# Fitting a nanobody to the helices of an isomerase

How does a binder grip a surface with so few large side chains to hold? This mostly helical site on 5-carboxymethyl-2-hydroxymuconate Delta-isomerase, from an uncultured Pseudoteredinibacter species, mixes glycine, alanine and serine with a few larger hydrophobic residues and several polar or charged ones. A nanobody has to match that shape while compensating for the water it strips from polar groups.

Target sequence: MPHCIIEHSENLSAEPLIESVFNTVVASGLFSKNGDDVKLRAAKYSGYKVGNSSRGFVHVVLKILSGRSTEQKTELAKIVLGGLQGLAIKNCSFTVEVVDIDTPSYAKLEN

Starting nanobody: DVQLQASGGGSVQAGGSLRLSCVASQNLLRFDVLGWYRQVPGSQRERVALIVGIMRFYAGSVEGRFTISRDNAKNSIYLQMNNLKPEDSAVYYCRAINSRTYWGQGTQVTVSS

All structures and binding effects described here were computed, and none was measured. Residues are numbered sequentially along each chain, without an antibody numbering scheme.

In the starting model, binder residues V33, L50 and I97 gathered around target A27, while the binder's CDR2 loop also covered target K78, I79 and G82. Each variant carried one or two swaps in the nanobody and was compared with the current lead, the best design up to that point.

## The CDR loops and their polar neighbors

The first variant combined L to M at position 34 with S to N at position 99, and predicted binding was reduced. Position 34 had no stable contact with the target in either form, and position 99 only grazed target E19 and N23 before and after. These contacts did not explain the loss or single out either swap.

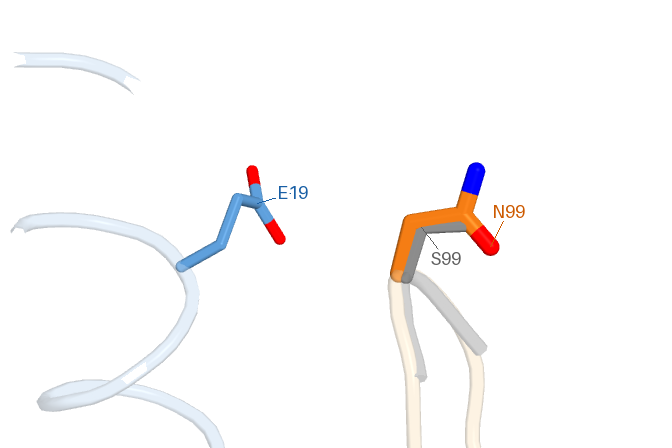
S to N at position 99 near target E19, with the old side chain in gray, the new one in orange and the target in blue. Only one of the repeated predictions is pictured each time, with dashes for its possible hydrogen bonds; a bond that most other predictions lack is treated as absent in the text.

Swapping V to Q at position 52 was predicted to diminish binding sharply. Valine had rested against target G82, whereas the glutamine variant could not be placed reliably. Glycine lets a neighbor approach the helix backbone closely, and a longer, polar side chain may have fitted that space poorly.

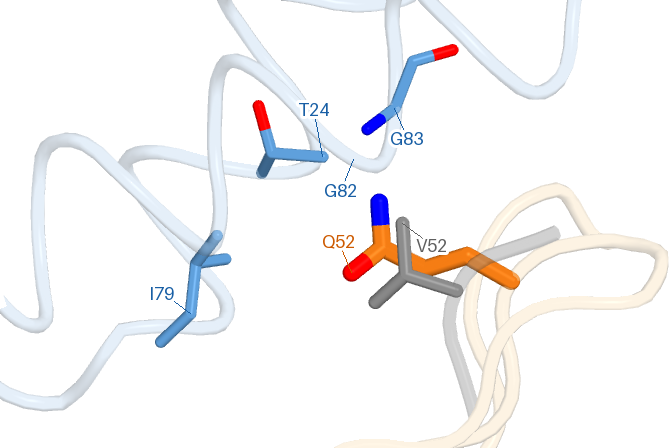
V to Q at position 52, with target T24, I79, G82 and G83.

With S to Y at position 99, predicted affinity decreased. Like serine, tyrosine merely brushed target E19 and N23, so the ring gained nothing visible, and the reason for the penalty was unclear.

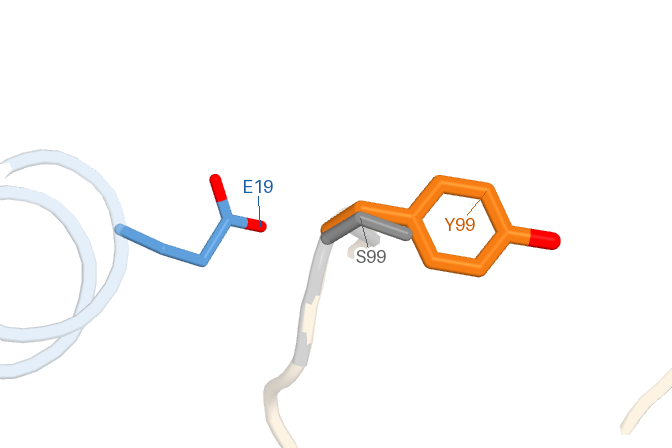
S to Y at position 99, beside target E19.

Changing D to Q at position 32 was predicted to boost binding, and this variant became the current lead. In CDR1, glutamine kept aspartate's hydrogen bond to target N23 and added packing against target E19, although the backbone of binder N98 lost its bond to target N23. Longer reach and the removal of a negative charge near a glutamate probably helped.

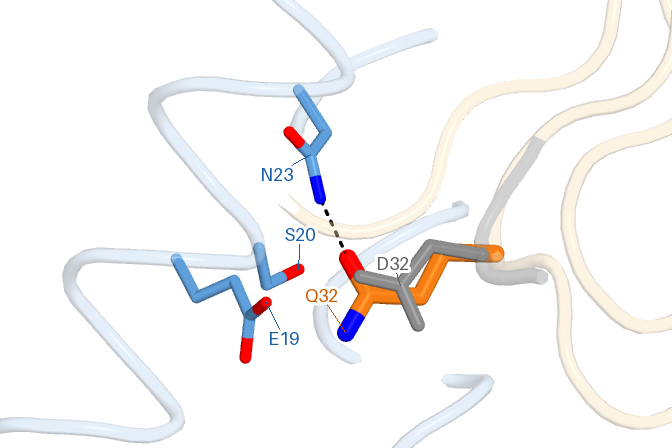
D to Q at position 32, with target E19, S20 and N23.

## Around target A27 and G82

I to E at position 97 was predicted to destabilize the complex severely. This CDR3 isoleucine had lain against target N23 and A27, and with glutamate no dependable binding arrangement emerged. Burying a carboxylate against alanine's methyl group would likely be costly.

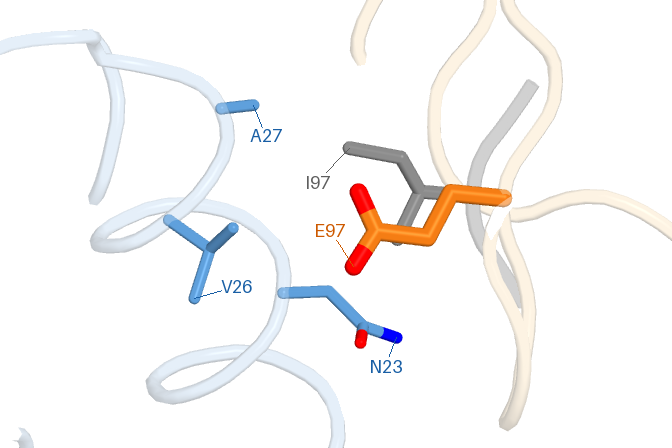
I to E at position 97, with target N23, V26 and A27.

After M to L at position 55, predicted binding was improved, and the swap was carried forward. Methionine had only skimmed target G82 and Q85, but leucine settled onto G82. Meanwhile, binder Q32 gained packing and a hydrogen bond with target S20, plus a bond to the backbone of target G83. The shorter side chain may have let both loops sit more snugly.

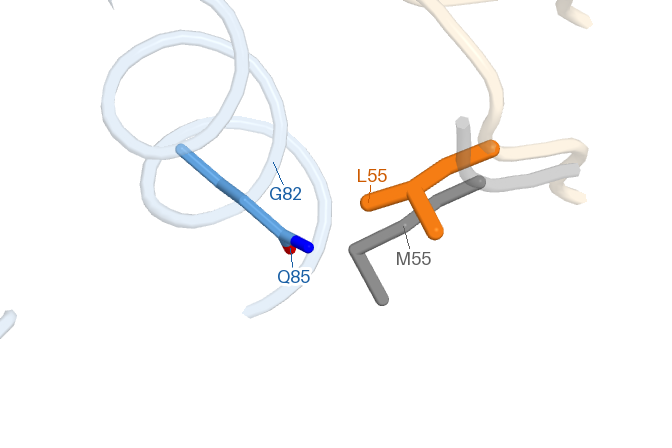
M to L at position 55, with target G82 and Q85.

The L to W swap at position 50 was predicted to be highly damaging. Tryptophan kept leucine's contacts with target A27 and I79 and reached target S28, and some new packing appeared elsewhere. However, binder Y37 and Q32 lost their hydrogen bonds to the backbones of target A27 and G83, respectively, and binder V33 came away from target N23. The bulky ring plausibly shifted its neighbors out of position.

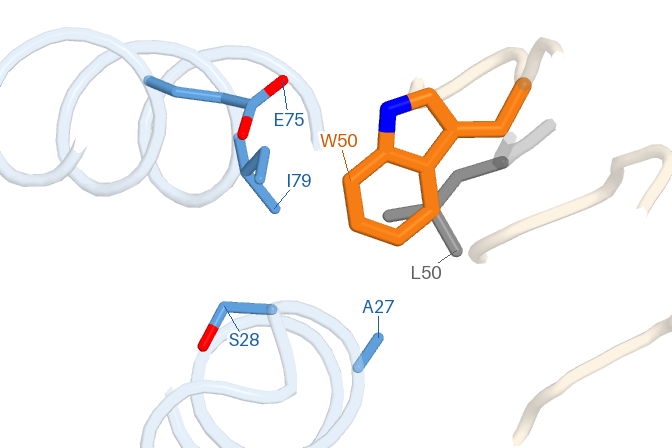
L to W at position 50, with target A27, S28, E75 and I79.

## CDR3 along the target N23 helix

S to T at position 99 left predicted binding essentially unchanged, so serine stayed. In the current lead, it formed a hydrogen bond to target E19 and another, through its own backbone, to target N23. Threonine kept only the second, suggesting that the first contributed little.

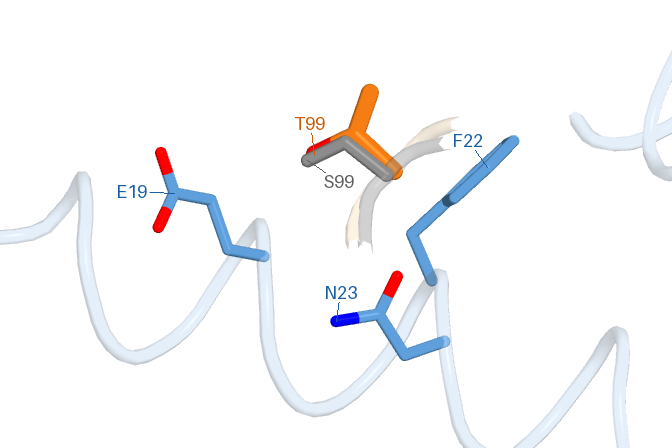
S to T at position 99, with target E19, F22 and N23.

Next door, N to H at position 98 was predicted to be tolerated without benefit and was not kept. Asparagine's hydrogen bond to target N23 gave way to a hydrogen bond and packing with target E19, apparently an even trade.

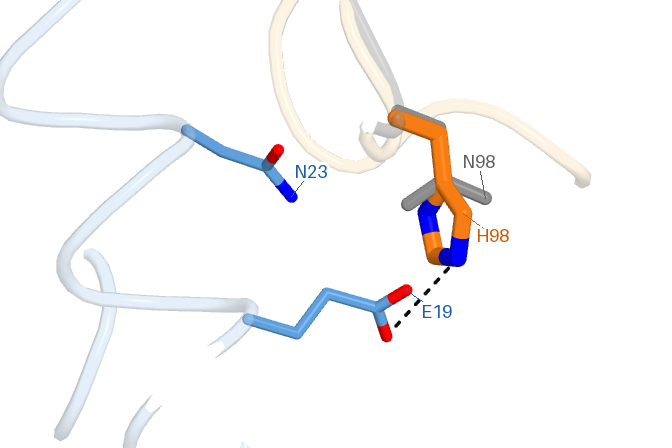
N to H at position 98, with target E19 and N23.

With I to V at position 97, predicted affinity decreased steeply. Valine, one carbon smaller, still met target N23 but no longer reached target A27. Among other shifts, binder Q32 lost its bonds to target S20 and G83, while the backbone of binder N98 gained one to target N23. Together with the glutamate result, this suggested that the position needed both nonpolar character and sufficient reach.

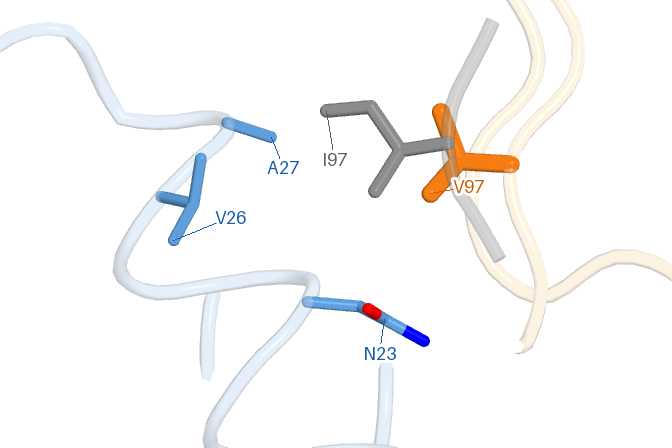
I to V at position 97, with target N23, V26 and A27.

## CDR2 against target I79

A variant pairing L to I at position 50 with V to I at position 52 was predicted to stabilize the complex, and it became the current lead. Position 50 held on to target I79 but gave up target A27. Position 52, by now only loosely touching target T24, G82 and G83, added a glancing contact with target I79. Subtle repacking may have been responsible, but the contacts offered no clear explanation, and neither swap was tested alone.

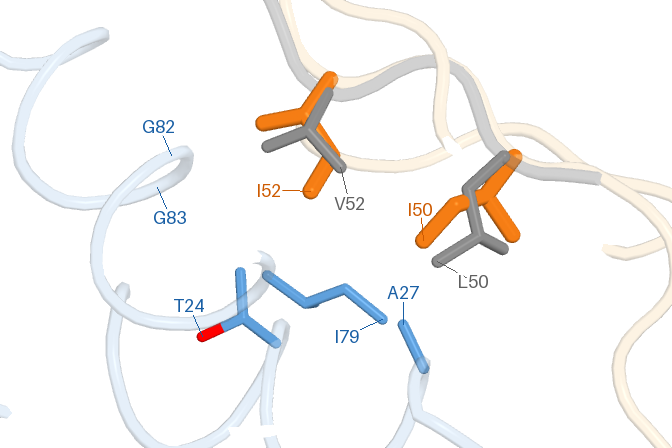
L to I at position 50 and V to I at position 52, with target T24, A27, I79, G82 and G83.

F to W at position 57 was predicted to diminish binding. Both rings lay against target K78 and I79, and the differences appeared farther away. Binder R95 and W103 lost contacts with target K33, while binder R95 and T101 picked up target N34, and binder I97 reached target V26. The larger ring may have tilted the nanobody unfavorably.

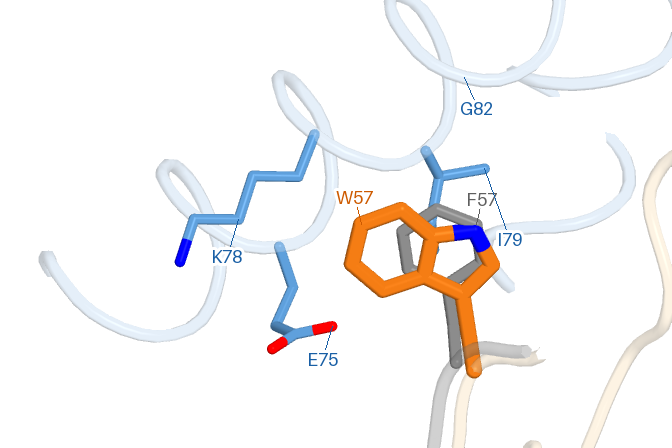
F to W at position 57, with target E75, K78, I79 and G82.

For I to F at position 50, predicted binding was greatly reduced. Phenylalanine still touched target I79, but binder R47 lost its packing there, binder W103 its packing on target K33, and binder S99 its backbone bond to target N23. New contacts from binder I52 and N98 evidently did not compensate. As with tryptophan, an aromatic ring seemed too bulky here.

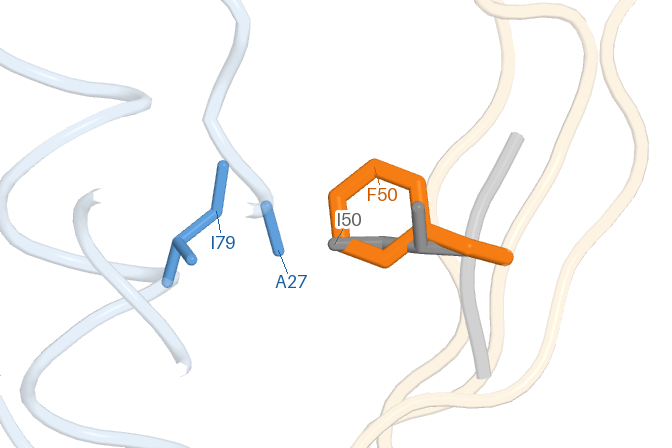
I to F at position 50, with target A27 and I79.

## Loop contacts near target E19, Q85 and A27

Swapping S to A at position 99 made no appreciable difference to predicted affinity, and the current lead stood. The hydrogen bond to target N23 survived, since it came from the binder's backbone and needed no hydroxyl.

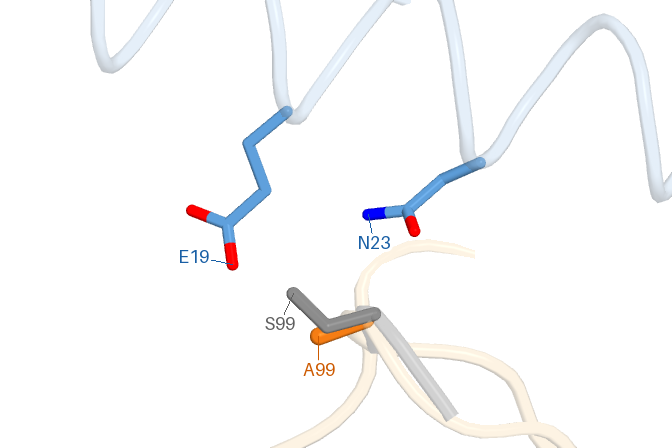
S to A at position 99, with target E19 and N23.

S to N at position 99, this time alone, was predicted to be neutral and was not adopted. Asparagine preserved the backbone bond to target N23 and added packing against target E19. That cast suspicion on the position 34 swap in the first variant, though the current lead had changed in between.

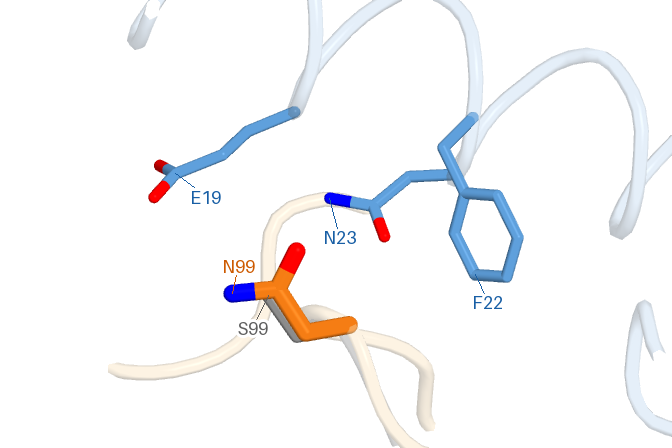
S to N at position 99, with target E19, F22 and N23.

After L to N at position 55, predicted binding was about the same, so leucine remained. A hydrogen bond to target Q85 replaced the packing on target G82. These similarly shaped side chains apparently offered two comparable ways to engage the helix.

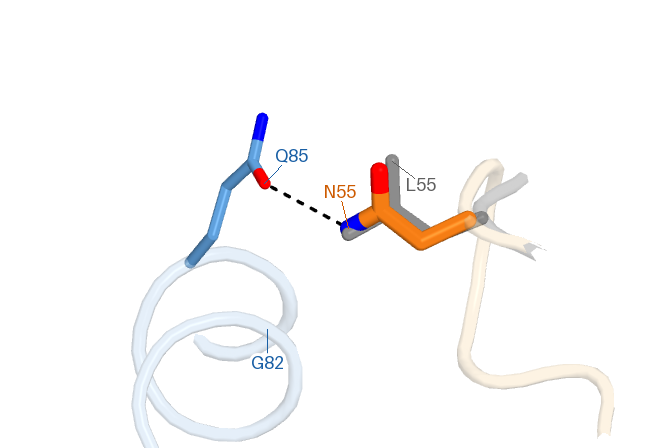
L to N at position 55, with target G82 and Q85.

V to M at position 33 was predicted to destabilize the complex strongly. Both residues contacted target A27, so the contacts alone did not account for the drop. Methionine may have been too long or flexible for a space that suited compact valine.

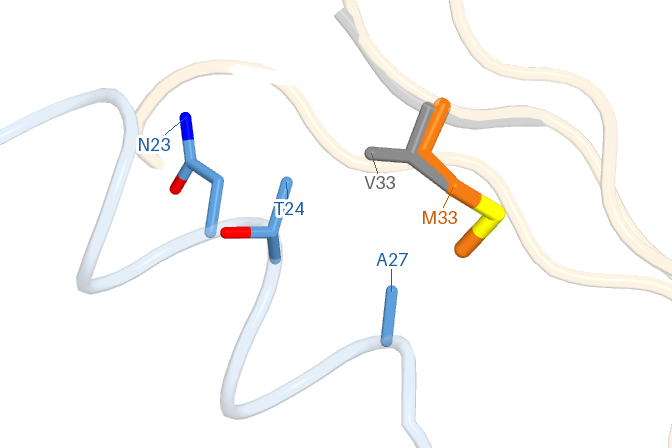
V to M at position 33, with target N23, T24 and A27.

## The whole interface

The best design carried D to Q at position 32, L to I at position 50, V to I at position 52 and M to L at position 55. Its predicted binding was greatly improved over the start, and its interface was modelled with confidence.

Final nanobody: DVQLQASGGGSVQAGGSLRLSCVASQNLLRFQVLGWYRQVPGSQRERVAIIIGILRFYAGSVEGRFTISRDNAKNSIYLQMNNLKPEDSAVYYCRAINSRTYWGQGTQVTVSS

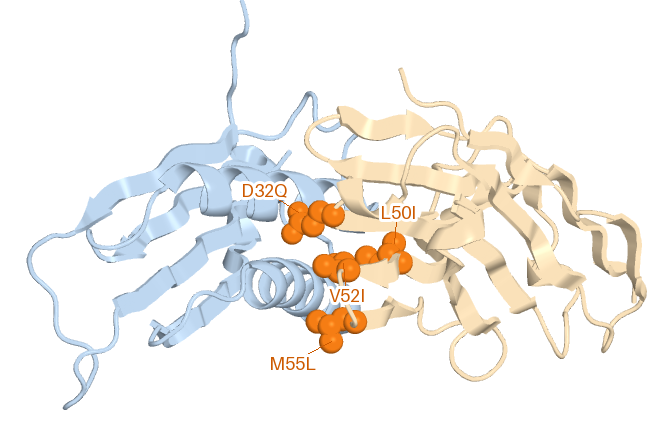
The final complex, with the target in pale blue, the binder in pale orange and the side chains that differ from the start as orange spheres.

The predictions favored closely sized, branched hydrophobic side chains at the center: binder V33 and I97 on target A27, and binder I50 on target I79, paired with isoleucine at position 52. Phenylalanine suited position 57, over target K78 and I79. Around them, the preferred design had neutral glutamine at position 32 bonding to target S20 and N23, while binder Y37, R47 and R95, which were never varied, bonded to the target's backbone.

There was more freedom at position 55 (leucine or asparagine), position 98 (asparagine or histidine) and position 99 (several small residues). The predictions argued against aromatic rings at position 50, tryptophan at 57, tyrosine at 99, methionine at 33, glutamine at 52, and a shorter or negatively charged side chain at 97. Above all, they favored a close fit over extra bulk.